Mutational analysis of a minibinder against a reverse transcriptase zinc-binding domain-containing protein

The surface covered by the binder is largely helical, with exposed aromatic and aliphatic side chains, several basic residues and adjoining loops. It belongs to a reverse transcriptase zinc-binding domain-containing protein from Solanoideae, and the sequence used may represent a single domain.

Target sequence: MRPAGIYTIKSGYQWKQNEGQQMDWWRAVWNRTNVPKHSFIFWLAMRCRLLTRERLMQMGIGQDIPCPLCGSHPETNAHLFFECEFSKACLEDTLNWLKTKQRNMGLQEIWKGVTRKVTGKTSRGLIWAILAALIYYIWQVRNDAVWDQIVPRTHMILQKIQMKSKVRIFEILKRKHMCKNRY

The starting design is a 66-residue minibinder that meets this surface with two helices.

Starting sequence: MKEEKIEALREYYAEELILFAEFLEKALKETGDSEEGKEELKELAEEYIKEQLKYLERYEKFILKQ

Folding the sequences together gives this model.
Amino acid sequence: MRPAGIYTIKSGYQWKQNEGQQMDWWRAVWNRTNVPKHSFIFWLAMRCRLLTRERLMQMGIGQDIPCPLCGSHPETNAHLFFECEFSKACLEDTLNWLKTKQRNMGLQEIWKGVTRKVTGKTSRGLIWAILAALIYYIWQVRNDAVWDQIVPRTHMILQKIQMKSKVRIFEILKRKHMCKNRY
Amino acid sequence: MKEEKIEALREYYAEELILFAEFLEKALKETGDSEEGKEELKELAEEYIKEQLKYLERYEKFILKQ
Repeated sequence: MRPAGIYTIKSGYQWKQNEGQQMDWWRAVWNRTNVPKHSFIFWLAMRCRLLTRERLMQMGIGQDIPCPLCGSHPETNAHLFFECEFSKACLEDTLNWLKTKQRNMGLQEIWKGVTRKVTGKTSRGLIWAILAALIYYIWQVRNDAVWDQIVPRTHMILQKIQMKSKVRIFEILKRKHMCKNRY
Repeated sequence: MKEEKIEALREYYAEELILFAEFLEKALKETGDSEEGKEELKELAEEYIKEQLKYLERYEKFILKQ
């Protein structure tokens, strides 16, 4: 009998039990303003599917290795988004930029919380695209930390988010302009 | 055993490839007939496969050196 039952059966069972409840977040994940590769990482994060050190440890790989970003705590999905001091600081920088006050929110709550007072579909989409970028760049920095031992300042992550978001908005507006010019 | 760790790792990446295929199917539906959208997803798929193979190789080398 294969040991696949150790991690696939139990993990899959918990995921299936919560699938209907977790699908409310699909609006943020499948938001058309998102950069597609940001959406994919966001989707994996919401499903707890990223290859964290917790998952590696379950395979017997790299036991007792803490989060590569903070060095202080186990790297679980919940830690990475957003209990970790590094990722929490990145989130706080982003929320300050958006002029939004959200404290100690985990991934399952933050996507709804950041748009709670936003009434426009376009404005909600932009904010979700920024959140997706934040999650993506945290995961990228986490991988850089594992393999290259490089952790940038959190302000540099915000600068990347700001620049990529501006480029994405321009691309979307360009597509709309081309459609209007058909006539 | 190192071989069991490598097998578990390869199973993880195979499962993530299946999840990526699910994601692409949904994303293609949302893109419709947009050629720019389809090209963006093709580039995403190429980047994803290359990156995942890179990380799989790195973890396999790490396991073999233990």

All structures and effects on binding are computed rather than measured, each outcome reflecting a judgement of a predicted interface. Every mutant is built on, and compared with, the best design so far, termed the incumbent. Residues belong to the binder unless assigned to the target.

1. On assessment of p.Lys5Gln with p.Gly37Leu, the binder is predicted to outperform the starting design. In the first helix, Gln5 keeps the lysine's backbone hydrogen bond and packing with target Gly60 and also reaches target Ile61. In the second, Leu37 lies against target Arg32, where glycine had no lasting contact. The added packing may explain the gain, although neither mutation is tested alone. Both are carried forward.

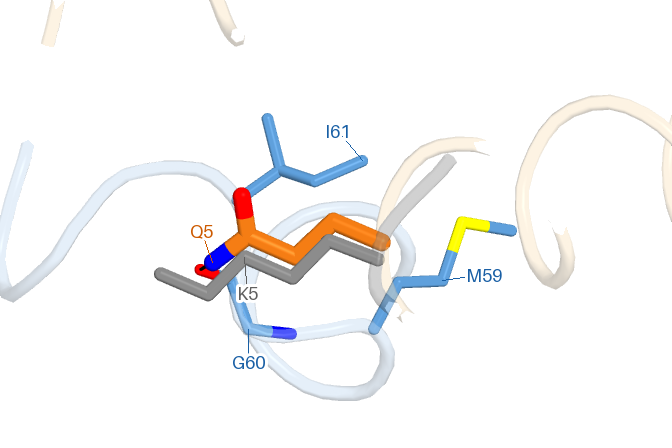
The p.Lys5Gln site, with the old side chain in gray, the new in orange, and target Met59, Gly60 and Ile61 in blue. Each close-up shows one of several predicted models, with close polar atoms joined by dashes; a bond that most other predictions lack is treated as absent in the text.

2. The mutant combining p.Ile18Leu and p.Tyr48Leu is expected to be far less able to bind than the incumbent. Position 18 has no stable target contact with either side chain. Leu48 retains the tyrosine's partner, target Phe40, and adds target Lys37, but the binder shifts. Leucine may be a poor substitute for a ring beside an aromatic partner.

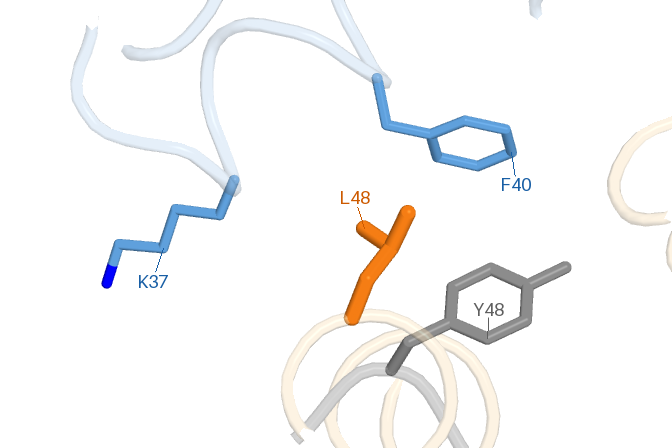
The p.Tyr48Leu site with target Lys37 and Phe40.

3. Under p.Leu9Phe, p.Lys26Leu and p.Glu36Tyr, predicted binding is much worse. Phe9 loses the leucine's contact with target Ile61, Leu26 exchanges target Trp30 for Trp43, and Tyr36 stays against target Arg175. The binder moves and Gln5 parts from target Gly60, suggesting that the start of the first helix is less well anchored.

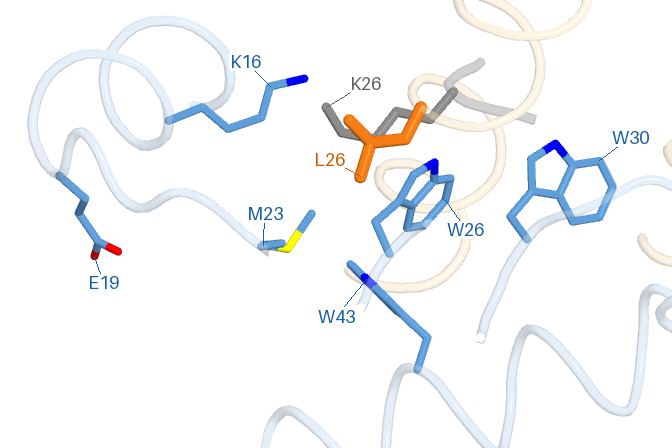
The p.Lys26Leu site, with target residues including Trp26, Trp30 and Trp43.

4. With p.Tyr13Val, p.Glu22Arg and p.Phe23Met in place, modelled binding is far weaker than for the incumbent. The short Val13 gives up target Leu51, while Arg22 leaves target Trp43 and only grazes target Lys16. Phe23 lay among target Trp30, Ser39, Phe40 and Trp43; in the shifted complex, methionine reaches only target Trp26, Trp30 and Trp43. Removing two rings from this hydrophobic face plausibly contributes.

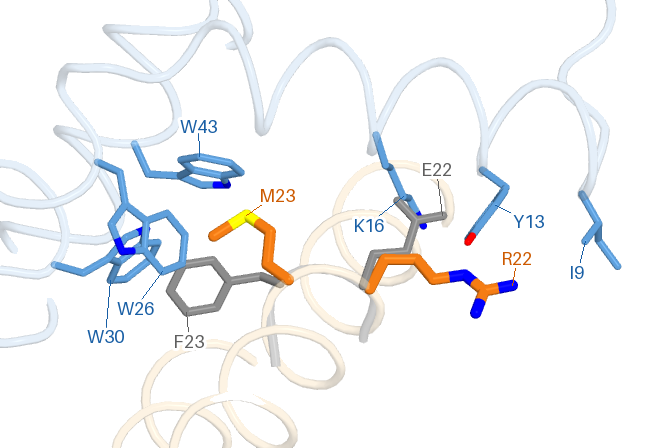
The p.Phe23Met and p.Glu22Arg sites near target Lys16, Trp26, Trp30 and Trp43, with the old binder superposed on the new pose.

5. The binder with p.Glu40Asp and p.Ile63Trp is predicted to fall well short of the incumbent. Glu40 formed salt bridges with target Arg32, Arg168 and Arg175, and the shorter aspartate loses the one to Arg168. Trp63 keeps target Ile61 and adds target Gly62. Reduced reach or added bulk could underlie the accompanying displacement of the binder.

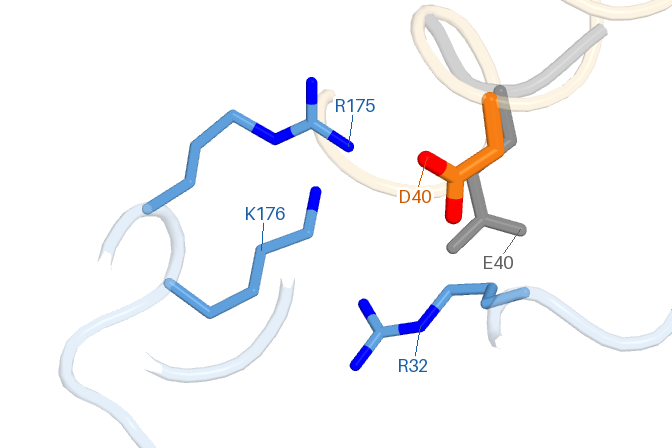
The p.Glu40Asp site with target Arg32, Arg175 and Lys176, the old binder superposed on the new pose.

6. Assessed with p.Glu30Arg, p.Ser34Asp and p.Glu40Leu, the binder is predicted to outperform the incumbent. Arg30 loses the glutamate's packing against target Trp26 and Trp30, loop position 34 still has no steady partner, and Leu40 trades its predecessor's salt bridges for glancing contact with target Arg32 and Arg175. The binder resettles, bringing Glu16 to target Leu44 and Arg47, while Tyr12 gains packing against target Arg49 and loses its hydrogen bond to target Leu51. Similar rearrangements occur in mutants 2 and 4, so these contacts alone do not explain the gain. All three mutations are carried forward.

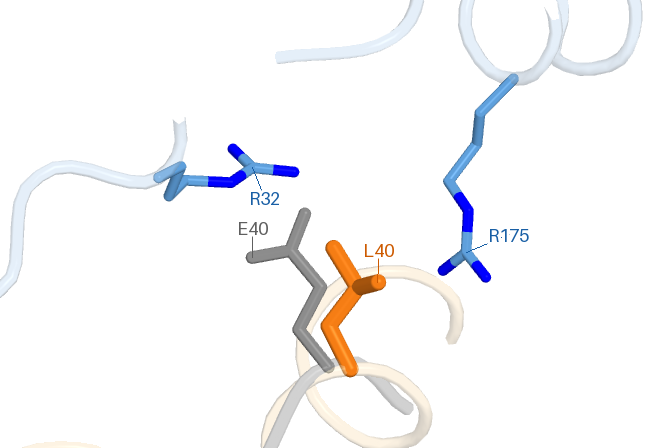
The p.Glu40Leu site with target Arg32 and Arg175, the old binder superposed on the new pose.

7. The mutant bearing p.Glu16Lys, p.Arg58Phe and p.Phe62Met is expected to be much less able to bind. Lys16 forfeits salt bridges to target Arg47 and Arg49, and Phe58 keeps target Trp147 but cannot pair with target Asp148. Met62 abandons the phenylalanine's place against target Val146 and Trp147. Lost charge complementarity is a likely contributor.

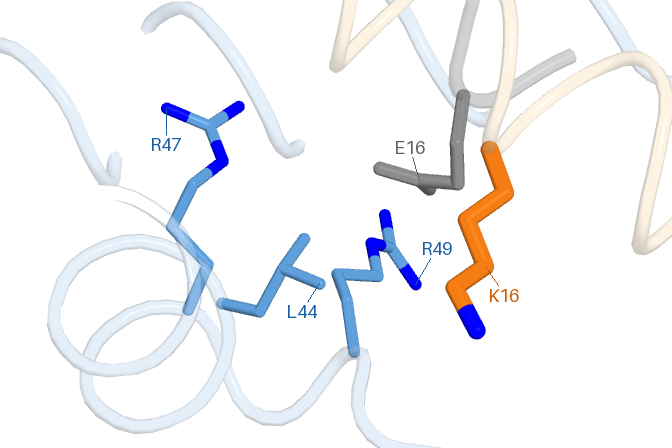
The p.Glu16Lys site with target Leu44, Arg47 and Arg49.

8. Under p.Leu19Glu, p.Phe20Asn and p.Glu47Asp, computed binding is far worse. In the incumbent, Leu19 rests on target Trp43, Phe20 on target Trp30 and Trp43, and Glu47 on target Phe40. The mutant cannot be placed reliably, so its contacts are unknown, but burying polar groups against the tryptophans would probably be costly.

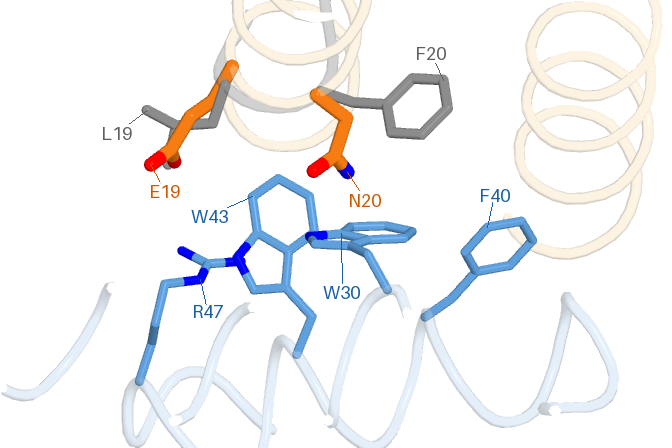
The p.Leu19Glu and p.Phe20Asn sites, superposed on the earlier pose, with target Trp30, Phe40, Trp43 and Arg47.

9. With p.Glu25Lys and p.Lys29Glu in place, predicted binding is much weaker than for the incumbent. Neither first-helix position holds a target contact before or after the charge swap. Nevertheless, the binder shifts and Glu16 loses its salt bridges to target Arg47 and Arg49. The contacts do not reveal why.

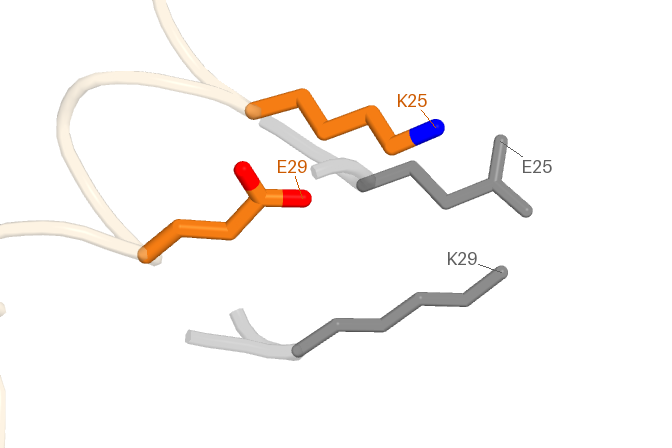
The p.Glu25Lys and p.Lys29Glu sites, with no target residue near enough to be drawn.

10. The binder with p.Gln5His and p.Phe23Leu is predicted to underperform the incumbent by a wide margin. His5 preserves the glutamine's contacts with target Gly60 and Ile61. Leu23 keeps target Trp26 but exchanges target Trp30 for Trp43, and Phe20 also loses target Trp30. This points tentatively to position 23, although the histidine cannot be excluded.

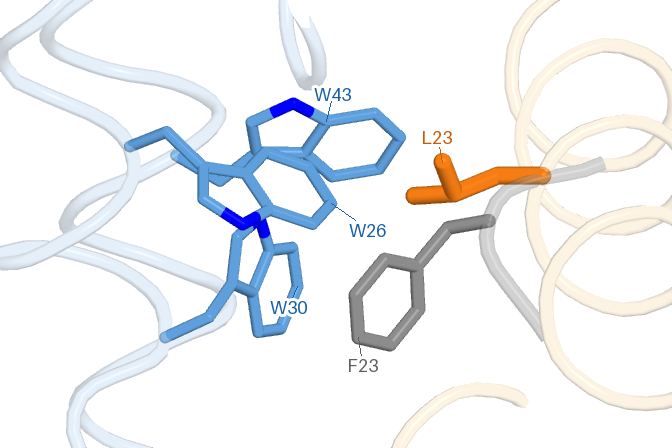
The p.Phe23Leu site with target Trp26, Trp30 and Trp43.

11. On assessment of p.Phe23Trp, p.Glu36Val and p.Arg58Ile, the binder is predicted to fall far below the incumbent. The original residues engage target Trp26 and Trp30 (Phe23), target Cys179 (Glu36), and target Trp147 and Asp148 (Arg58). No dependable arrangement emerges for the mutant. Tryptophan may be too bulky here, and isoleucine cannot supply the arginine's salt bridge.

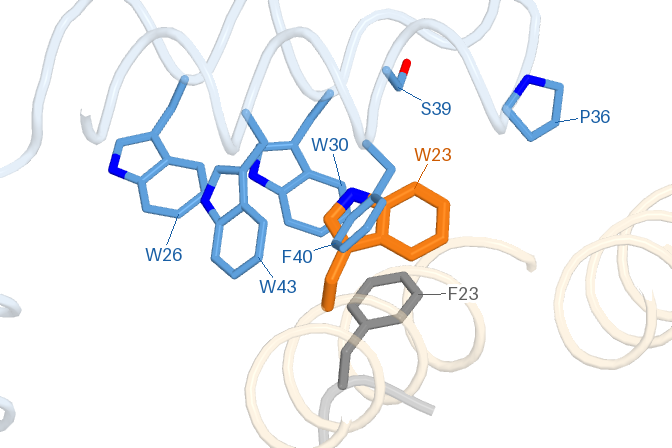
The p.Phe23Trp site, with target residues including Trp26, Trp30, Phe40 and Trp43.

12. The mutant combining p.Phe23Tyr and p.Tyr48Met is expected to be far less able to bind. Tyr23 leaves target Trp30 and lies against target Trp15, Trp26 and Trp43. Met48, like the earlier leucine, keeps target Phe40 and adds target Lys37. As the binder moves, its Leu44 loses target Trp30 and Phe40. Either the added hydroxyl at 23 or the missing ring at 48 could disturb this packing.

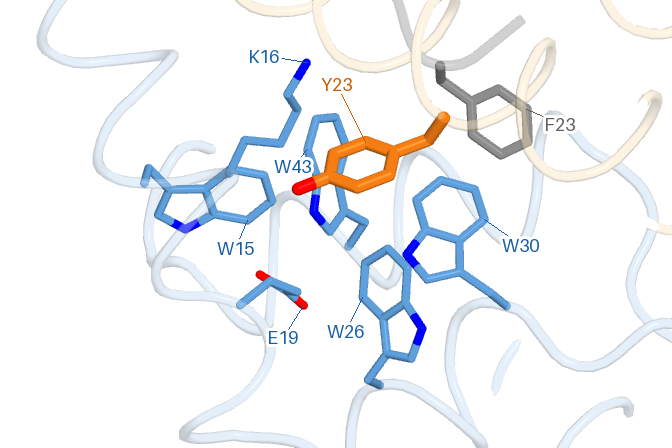
The p.Phe23Tyr site, with target residues including Trp15, Trp26, Trp30 and Trp43.

13. Under p.Phe20Ile and p.Glu51Asp, modelled binding is worse. The binder shifts, and Ile20 meets target Phe40 instead of target Trp30 and Trp43. Asp51 loses the glutamate's contacts with target Lys37 and Phe40. Hydrophobicity and charge are conserved, which suggests that shape and reach also matter.

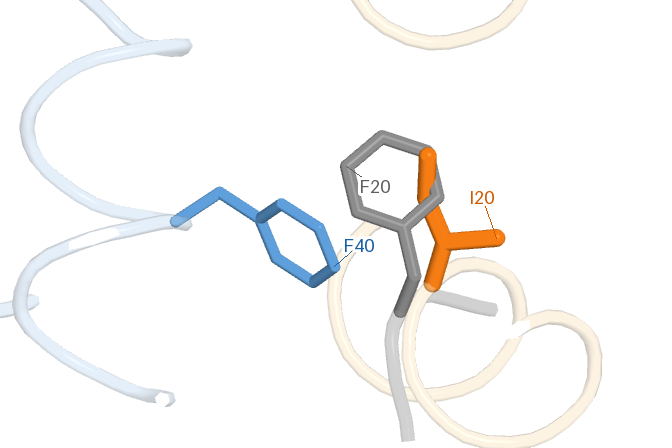
The p.Phe20Ile site with target Phe40, the old binder superposed on the new pose.

14. With p.Glu43Arg, p.Tyr55Pro and p.Ile63Ala in place, computed binding is far weaker than for the incumbent. Previously, Glu43 paired with target Arg175, Tyr55 lay against target Ile41 and hydrogen-bonded to target Gln140, and Ile63 touched target Ile61. The mutant's position is uncertain. Charge repulsion, a proline-distorted second helix and reduced packing are all plausible causes.

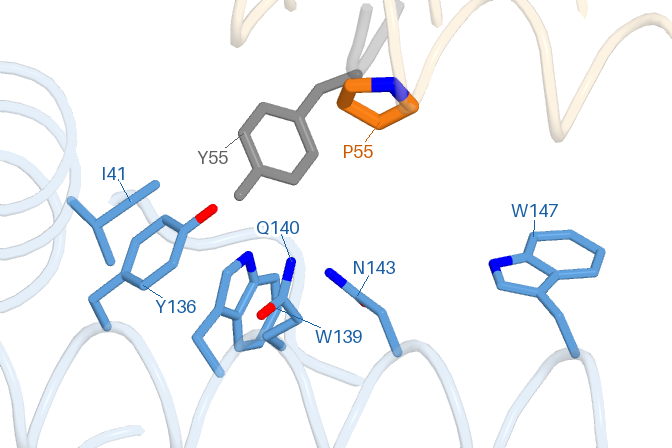
The p.Tyr55Pro site, with target residues including Ile41, Gln140 and Trp147.

15. The binder with p.Phe20Lys and p.Phe23Leu is predicted to trail the incumbent greatly. The two phenylalanines together covered target Trp26, Trp30 and Trp43, and without them no reliable complex is obtained. A charged lysine and a smaller leucine probably suit these broad indole rings poorly.

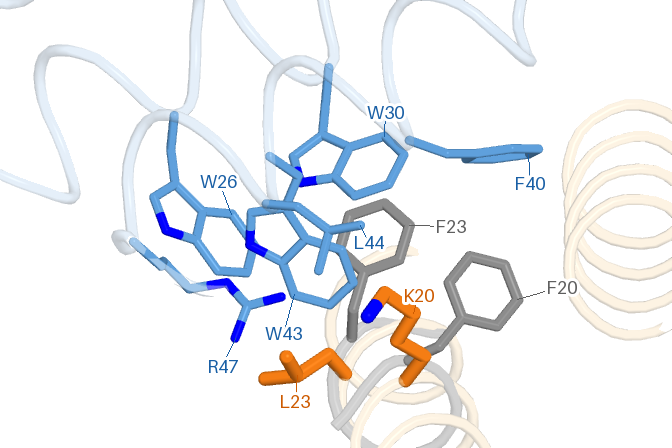
The p.Phe20Lys and p.Phe23Leu sites, superposed on the earlier pose, near target Trp26, Trp30, Phe40 and Trp43.

16. Assessed with p.Leu19Thr, p.Phe20Leu and p.Arg58Phe, the binder is predicted to perform far below the incumbent. Thr19 still touches target Trp43, but Leu20, like isoleucine before it, moves from the tryptophans to target Phe40. Phe58 retains target Trp147 without the salt bridge to target Asp148, and Glu16 separates from target Arg47 as the binder shifts. Losses in both aromatic packing and charge pairing may contribute.

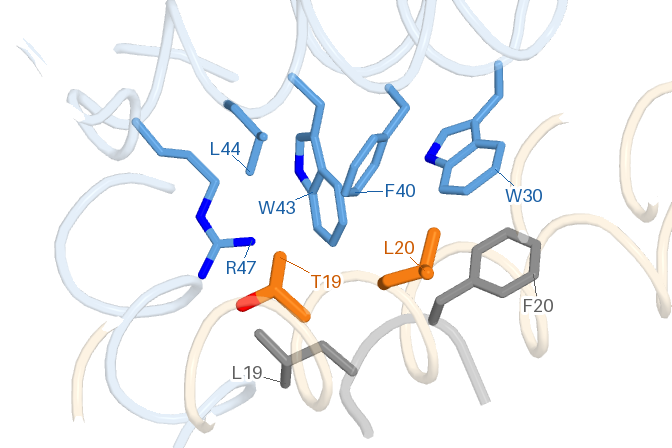
The p.Leu19Thr and p.Phe20Leu sites, with target residues including Trp30, Phe40 and Trp43.

The best design overall is mutant 6, which carries p.Lys5Gln, p.Glu30Arg, p.Ser34Asp, p.Gly37Leu and p.Glu40Leu. Its interface is modelled with confidence, and it is predicted to bind far better than the starting design.

Final sequence: MKEEQIEALREYYAEELILFAEFLEKALKRTGDDEELKELLKELAEEYIKEQLKYLERYEKFILKQ

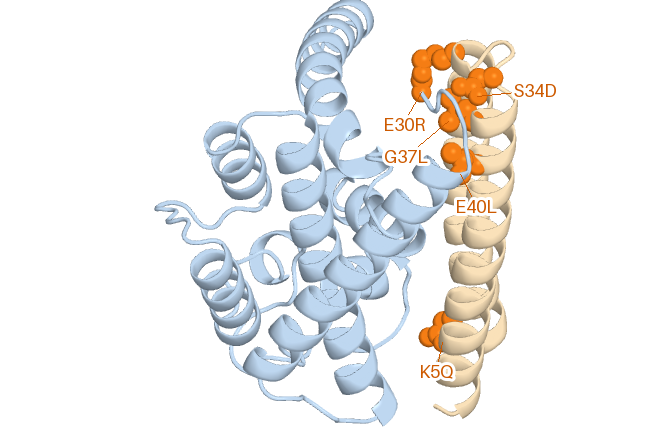
The whole final complex, with the target in pale blue, the binder in pale orange, and side chains that differ from the start as orange spheres.

The predictions favor a binder that covers the target's aromatic patch and pairs with the charges around it, although every mutant combines changes and individual preferences remain inferences. On the first helix, Leu19, Phe20 and Phe23 supply a hydrophobic face for target Trp26, Trp30 and Trp43, and every mutant replacing either phenylalanine fares worse. Acidic residues at 15 and 16 complement target Arg49 and Arg47, Tyr12 and Tyr13 cover target Leu51, and Gln5 hydrogen-bonds to the backbone of target Gly60. On the second helix, Leu44 and Tyr48 lie against target Phe40, Tyr55 and Tyr59 combine packing with hydrogen bonds, Phe62 meets target Trp147, and Arg58 pairs with target Asp148. Position 40 need not be acidic, despite the nearby target arginines.

The predictions disfavor polar or aliphatic replacements for Phe20, even close analogues of Phe23, loss of the ring at 48, charge reversal at 16 or 43, hydrophobic residues at 58, and proline within the second helix. They also counsel care outside the interface, since swapping the charges at 25 and 29 greatly weakens predicted binding.